Shaping a nanobody against a transthyretin-like protein

The starting design is a nanobody that sits against its target through CDR2, CDR3 and the neighboring framework. The target is a transthyretin-like family protein from Mesorhabditis belari, possibly a single domain of it. All structures and binding effects described here are computed, not measured.

Target sequence: MRIQFFIVAFLLAVQPVTTSNQAIRIAGKLLCSGKSITGRVHLKSGSNFLTRGTLKDVRTEPDGRFELSWSSRWFNWPVAEPKLSIYTDCVVKECRRESKFPLSESNFTSGTEAQLIDLGDIEIRALRWVRYCNYEKGDLT

Starting nanobody: QVQLQESGGGLVQPGGSLRLSCAASGSSISDYVLGWYRQPPGKQREWVATISTESDAYYADSVKGRFAISRDNAKNTVYLQMNDLKPEDTAVYYCNALRGVDVSWGQGTQVTVSS

In silico complex, binder last:
Amino acid sequence: MRIQFFIVAFLLAVQPVTTSNQAIRIAGKLLCSGKSITGRVHLKSGSNFLTRGTLKDVRTEPDGRFELSWSSRWFNWPVAEPKLSIYTDCVVKECRRESKFPLSESNFTSGTEAQLIDLGDIEIRALRWVRYCNYEKGDLT
Amino acid sequence: QVQLQESGGGLVQPGGSLRLSCAASGSSISDYVLGWYRQPPGKQREWVATISTESDAYYADSVKGRFAISRDNAKNTVYLQMNDLKPEDTAVYYCNALRGVDVSWGQGTQVTVSS
Repeated sequence: MRIQFFIVAFLLAVQPVTTSNQAIRIAGKLLCSGKSITGRVHLKSGSNFLTRGTLKDVRTEPDGRFELSWSSRWFNWPVAEPKLSIYTDCVVKECRRESKFPLSESNFTSGTEAQLIDLGDIEIRALRWVRYCNYEKGDLT
Repeated sequence: QVQLQESGGGLVQPGGSLRLSCAASGSSISDYVLGWYRQPPGKQREWVATISTESDAYYADSVKGRFAISRDNAKNTVYLQMNDLKPEDTAVYYCNALRGVDVSWGQGTQVTVSS
């Protein structure tokens, strides 16, 4: 009984300190051929239809500016395959276009506050795209 | 991580030309979208030009036809050729490099256009 108590107490005393929440802040302004354009910005995780999810979404302001802030709420696991997706109708008004920005662990900070990543003015036409020409209003959710 | 250093700024007369260079170090620019921005005296920074990884160039209306952005991936350098310069082109010019959300900025170079 005393030996079992020492083993349990020792294991509890050596438990690794859980890391704090992870946080990210990203800002920018969307341009289409040099002019402000509105859009949506999603922080996403995963890569296949079984594991992917949207962690945060924001709409741009009318002038194309956005700021996305997110922090983890529960367990301190790294976000699986994190990415930033920007959705606009630049060039083709009725086709949704997505630019994916891969993220890494270095883009996140420990805690609930993050240093701002300022992307500046982003000319959408200069970015790589995945184009969806099946226009969906329900994509706003 | 890429580090950027602008050069080629200076004083020039209206109608003159300058070529700005932005030398990169620490990594290749081949995967980066590269841009030029400027901050006129007492104004906010404004976009000037962008060049994609495939070398497609995009320009602000105020400089279209007068400025040309180019990249030389072998020299790890992006350029801004500025022709027919006007007093309103007076600004600190900055280059940047964007790969995903990894953004790097240069420290800027002064361009002054006055008679």

Numbering runs sequentially along each chain, without an antibody scheme, and residues belong to the nanobody unless marked as the target's. In CDR2, S52 rests on target A126, while Y58 lies across target E123, R125 and A126 and hydrogen-bonds to that arginine's backbone. In CDR3, V101 meets target F101, L103 and L119, and D102 hydrogen-bonds to target N107. From the framework, Y37 bonds to the backbone of target D121, W47 covers target L31, G34 and D121, and D61 forms a salt bridge with target K35.

The first step models D102Y, which appears to impair binding. The tyrosine hydrogen-bonds to target S104 instead of N107. E54 gains a salt bridge with target R128, but the D61 salt bridge disappears, as does the contact between V101 and target F101. The larger residue seems to disturb more than it adds.

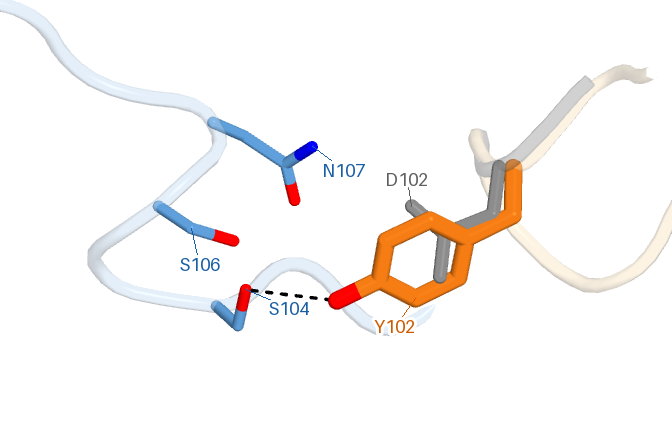
D102Y near target S104, S106 and N107, with the old side chain gray, the new one orange and target residues blue. Here and below, any dashes link polar atoms that lie close in one sampled model; the text goes by what most predictions agree on, which may be fewer bonds.

G100M, also in CDR3, weakens predicted affinity. The glycine only grazes target F101, and with methionine the nanobody has no reliable placement, leaving no contacts to explain the loss.

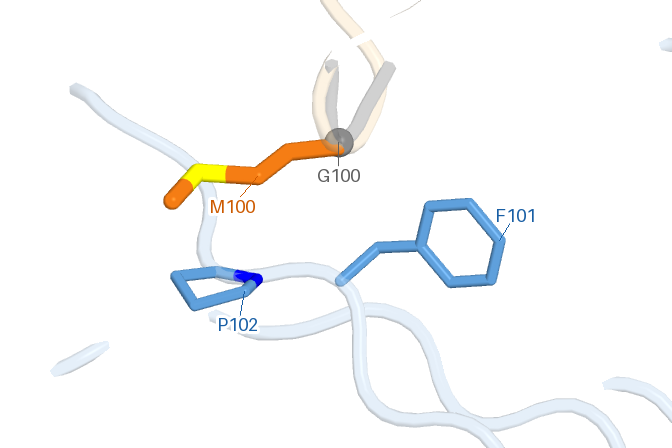
G100M near target F101 and P102.

The variant with T50I and D102T is expected to bind far worse. T50 in CDR2 lies at the fringe of target E123 and A126, and D102 supplies the bond to target N107. The new complex is too uncertain to show which edit does the harm.

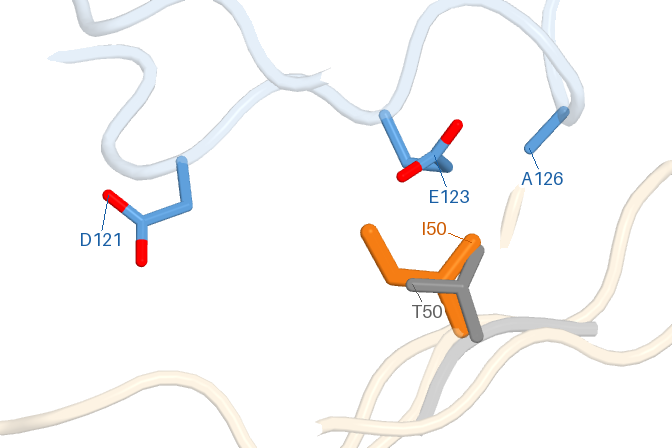
T50I near target D121, E123 and A126.

If S52R and Y58L are made together, binding is likely to be poorer. R52 reaches the backbone of target L127, but L58 keeps only target A126 from the surface the tyrosine covered. The nanobody shifts, bringing L98 onto target F101 while W47 leaves target L31 and the D61 salt bridge breaks. A new hydrogen bond apparently does not offset this rearrangement.

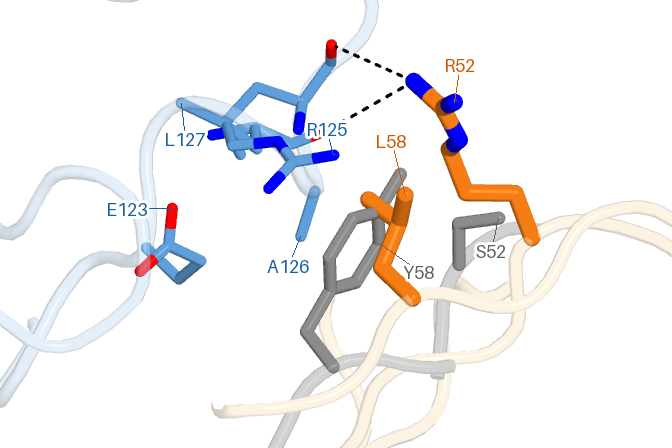
Y58L and S52R near target E123, R125, A126 and L127.

Modeled alone, S52I appears to impair binding severely, and no dependable arrangement emerges. Serine sits directly against target A126, where a larger, branched side chain may not fit.

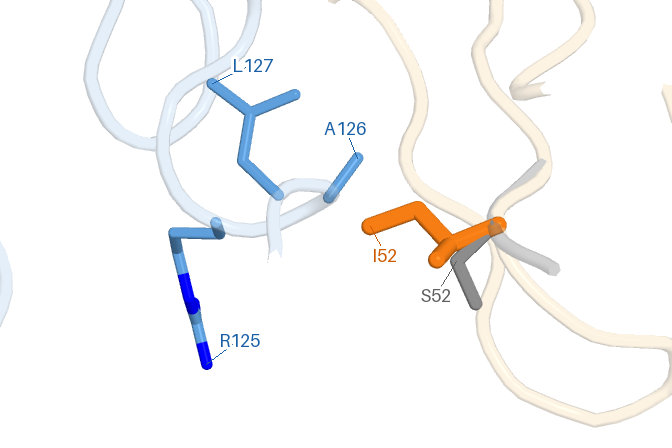
S52I, laid onto the earlier design's pose, near target R125, A126 and L127.

Combining S52Q with L98N lowers predicted affinity. The pair lengthens the side chain facing target A126 and makes polar a CDR3 leucine that brushes target F101 and L119. Either could be unfavorable, and the variant's placement is unresolved.

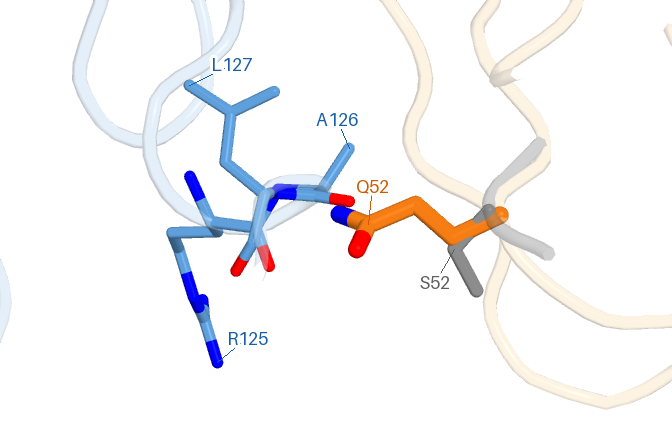
S52Q, laid onto the earlier design's pose, near target R125, A126 and L127.

The variant carrying S52G, Y58N and V103P is predicted to bind much worse, with no trustworthy fit. It removes the serine and the aromatic ring from around target A126, and constrains CDR3 where valine skims target D118. The three effects cannot be separated.

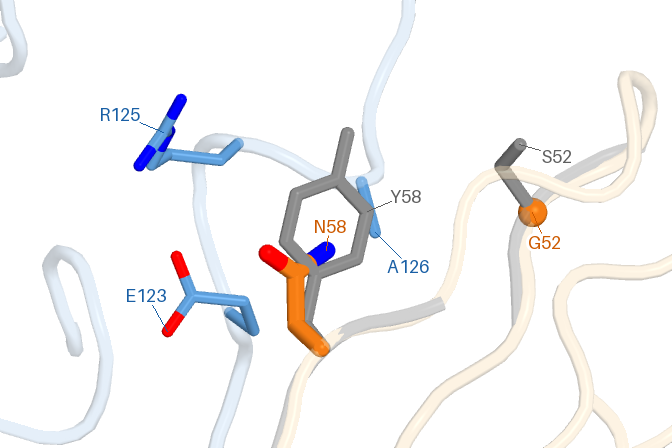
Y58N and S52G, laid onto the earlier design's pose, near target E123, R125 and A126.

With Y58D and V101I, binding is likely to be far poorer. Aspartate replaces a broad ring with a negative charge near target E123, and isoleucine enlarges the side chain facing target F101, L103 and L119. Charge repulsion and lost surface are plausible causes, although the modeled complex is too uncertain to confirm them.

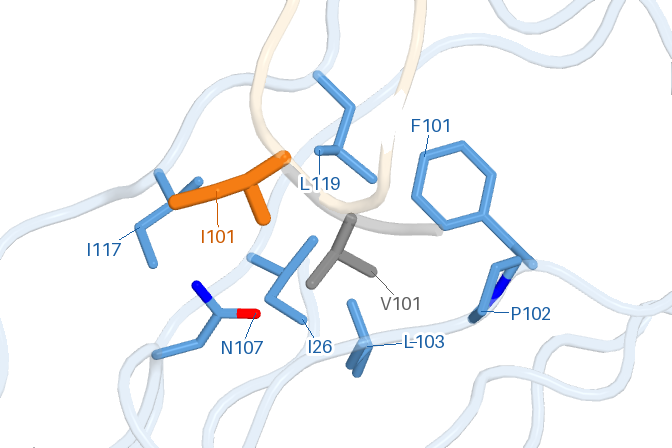
V101I near target I26, F101, P102, L103, N107, I117 and L119.

The next step pairs V33L with V101I and appears to enhance binding. In CDR1, L33 settles on target A126, which valine only brushed. I101 keeps the valine's partners and adds target L84 and N107, suggesting a better-filled hydrophobic patch, while framework W105 gains contact with target G120 and a bond to the backbone of target D118. This variant becomes the current lead, and its tolerance of I101 points to Y58D as the earlier liability.

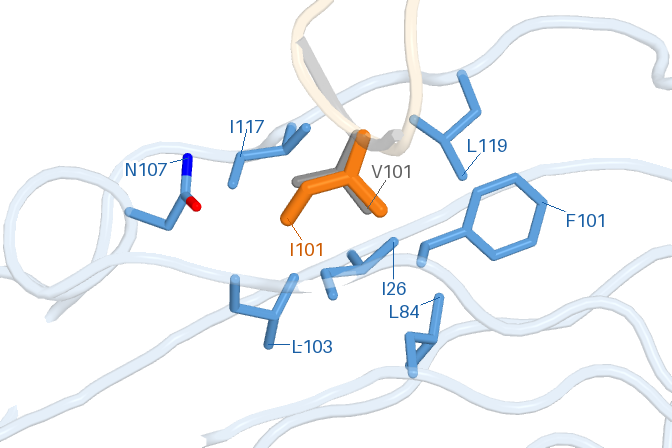
V101I near target I26, L84, F101, L103, N107, I117 and L119.

Y58F improves predicted affinity over the current lead and is carried forward. Phenylalanine loses the hydrogen bond to the backbone of target R125 but still covers target E123, R125 and A126. The ring therefore seems to matter more than the hydroxyl, whose bond may not repay the cost of shedding water.

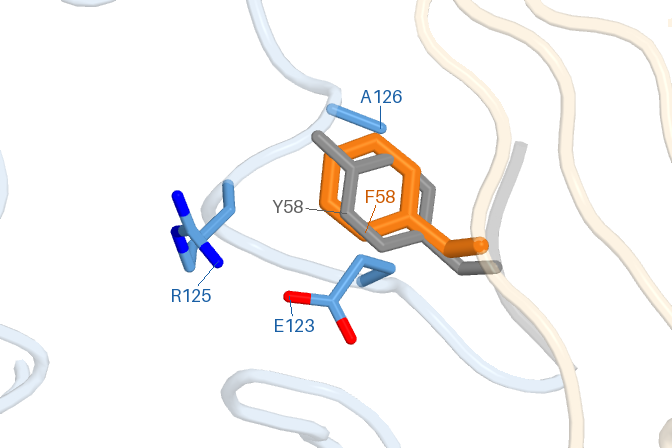
Y58F near target E123, R125 and A126.

The variant with L33V, F58W and G100Y is expected to bind better still and becomes the current lead. The larger ring of W58 extends to target S33. Y100 lies against target P102 and W129, both good partners for an aromatic ring, and the restored V33 touches target A126 and W129. T53 gains target R128, and I101 gains target I117 while losing target F101 and N107. The D102 hydrogen bond also goes, and K64 approaches the like-charged target K35. Broader packing probably outweighs these costs, though no single edit can be credited.

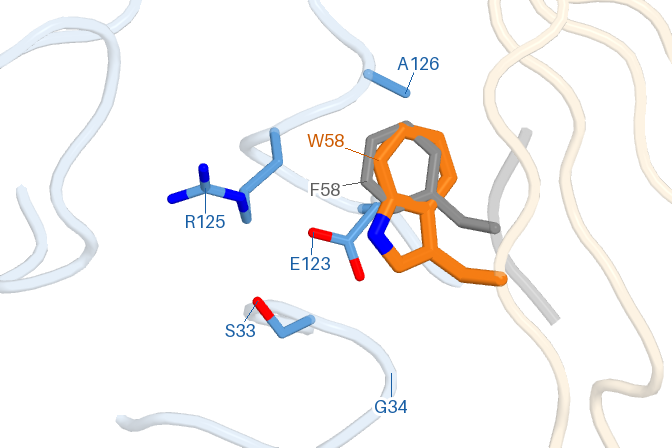
F58W near target S33, G34, E123, R125 and A126.

If T53P and S55G are made in CDR2, binding is likely to be comparable. Proline meets target R128 as threonine does, and position 55 has no lasting target contact in either form. The current lead stays.

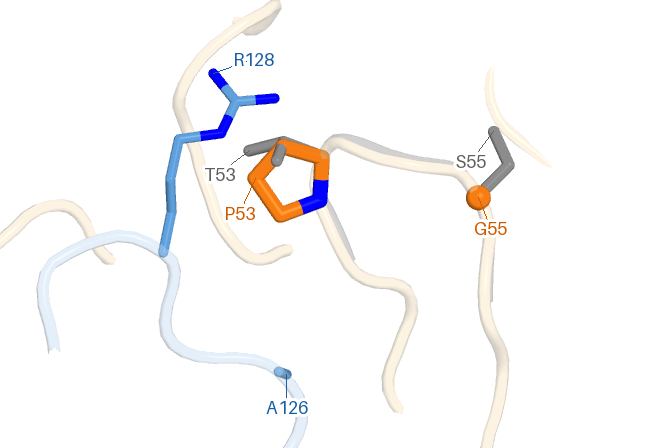
T53P and S55G near target A126 and R128.

Modeling S28D, T53P and D102N together appears to leave binding about the same. Position 28 in CDR1 stays clear of the target, P53 again rests on target R128, and N102 makes only a glancing approach to target N107, where the aspartate no longer has a steady contact.

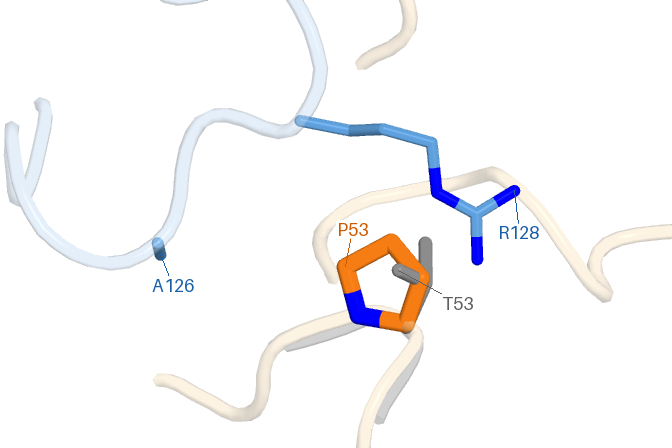
T53P near target A126 and R128.

The set S28D, S55G and R99L leaves predicted affinity essentially as it is. The first two positions remain outside the interface, and at CDR3 position 99 leucine skims target W129 much as arginine does.

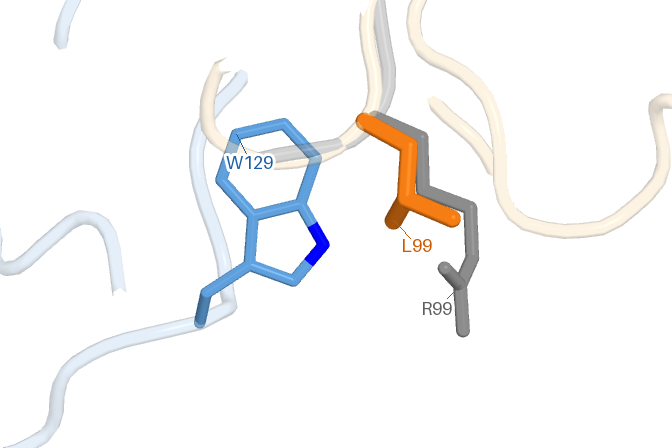
R99L near target W129.

The variant with D31G, R99S and Y100P is expected to bind worse. G31 gives up the salt bridge from CDR1 to target R128, and S99 grazes target F101 instead of W129. P100 still meets target P102 and W129, and L98 gains target F101, but T53 leaves target R128 and I101 loses target I26 and L103. The proline may reshape CDR3 and unseat the isoleucine, although its effect is not isolated.

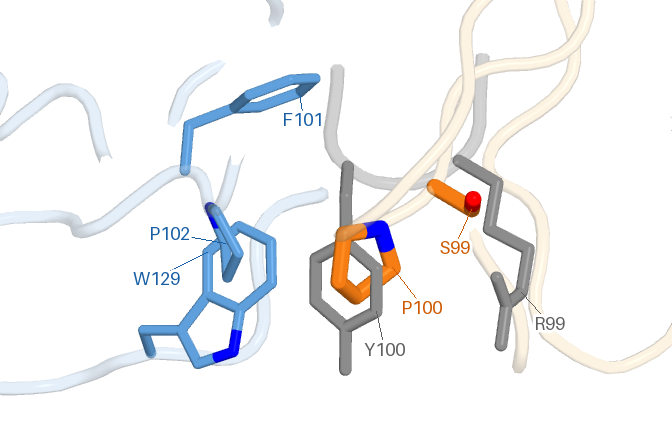
Y100P and R99S near target F101, P102 and W129.

With W58A alone, binding is likely to be far poorer, and the nanobody finds no convincing position. A methyl group cannot replace a ring spanning target S33, E123, R125 and A126, which supports reading this position as an anchor.

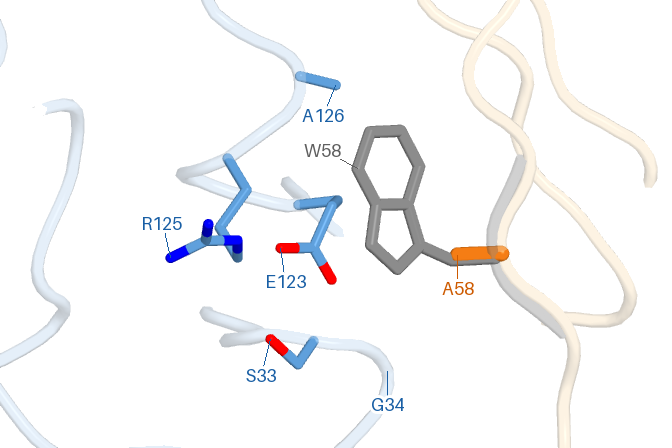
W58A, laid onto the earlier design's pose, near target S33, G34, E123, R125 and A126.

D31K with R99L appears to leave binding largely unaffected. Lysine forfeits the salt bridge to target R128, while L99 now rests more fully on target W129. Either the bridge contributes little or the added packing compensates, and the pair is not carried forward.

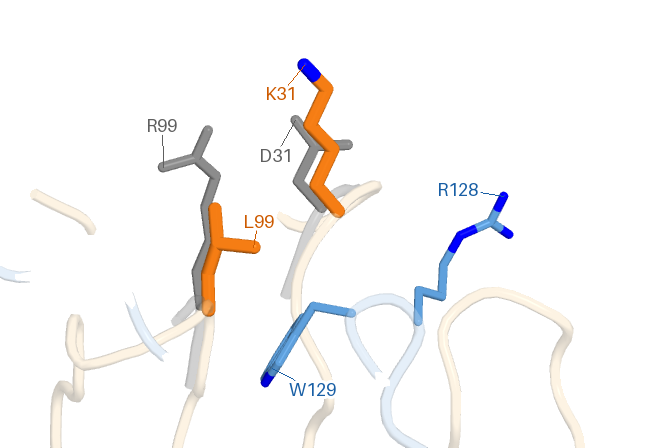
R99L and D31K near target R128 and W129.

S52Y sharply weakens predicted affinity and yields no credible complex. As with isoleucine, the likely difficulty is bulk where serine fits closely against target A126.

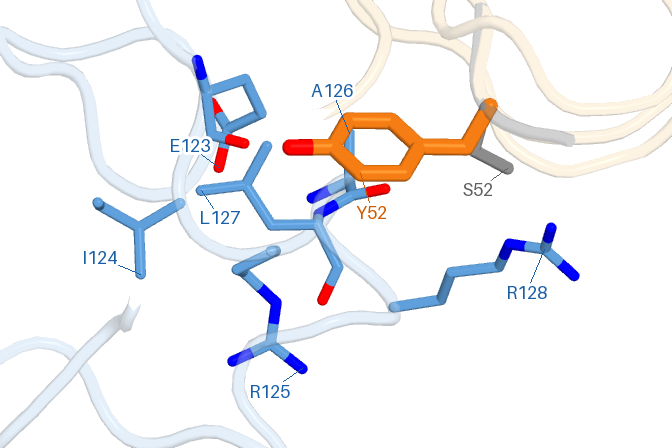
S52Y, laid onto the earlier design's pose, near target E123, I124, R125, A126, L127 and R128.

The best design overall is the one produced by L33V, F58W and G100Y, which differs from the start by Y58W, G100Y and V101I. It is predicted to bind far better than the starting nanobody, and its interface is modeled with confidence.

Final nanobody: QVQLQESGGGLVQPGGSLRLSCAASGSSISDYVLGWYRQPPGKQREWVATISTESDAWYADSVKGRFAISRDNAKNTVYLQMNDLKPEDTAVYYCNALRYIDVSWGQGTQVTVSS

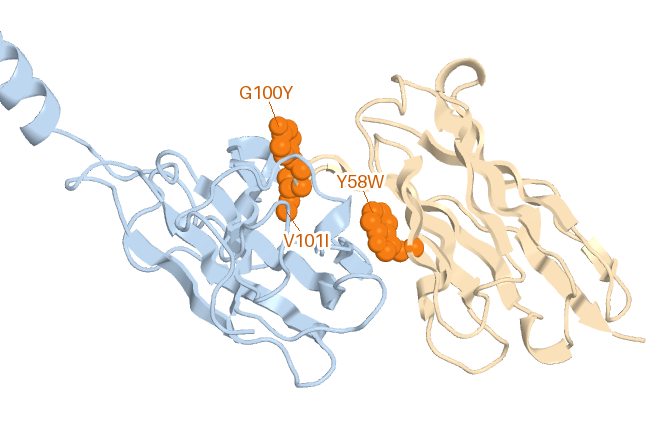
The final complex, with the target pale blue, the nanobody pale orange and side chains that differ from the start as orange spheres.

For this target, the predictions favor a large aromatic at position 58 over target E123, R125 and A126, with no need for a hydroxyl. Beside it they favor serine at 52, since every variant replacing it, larger or smaller, fares worse, although only isoleucine and tyrosine are tested alone. In CDR3 they favor isoleucine at 101 against target I26, L103, I117 and L119, and tyrosine at 100 against target P102 and W129, each supported only in combination with other edits. The unedited framework completes the interface: Y37 and W105 bond to the target backbone, W47 supplies aromatic packing, and R45 and D61 pair with target D118 and K35. Positions 28, 53, 55 and 99 appear to tolerate some change without gain. The models argue against bulk at 52, small or non-aromatic residues at 58, methionine and possibly proline at 100, and edits that buy a new polar contact at the cost of existing packing.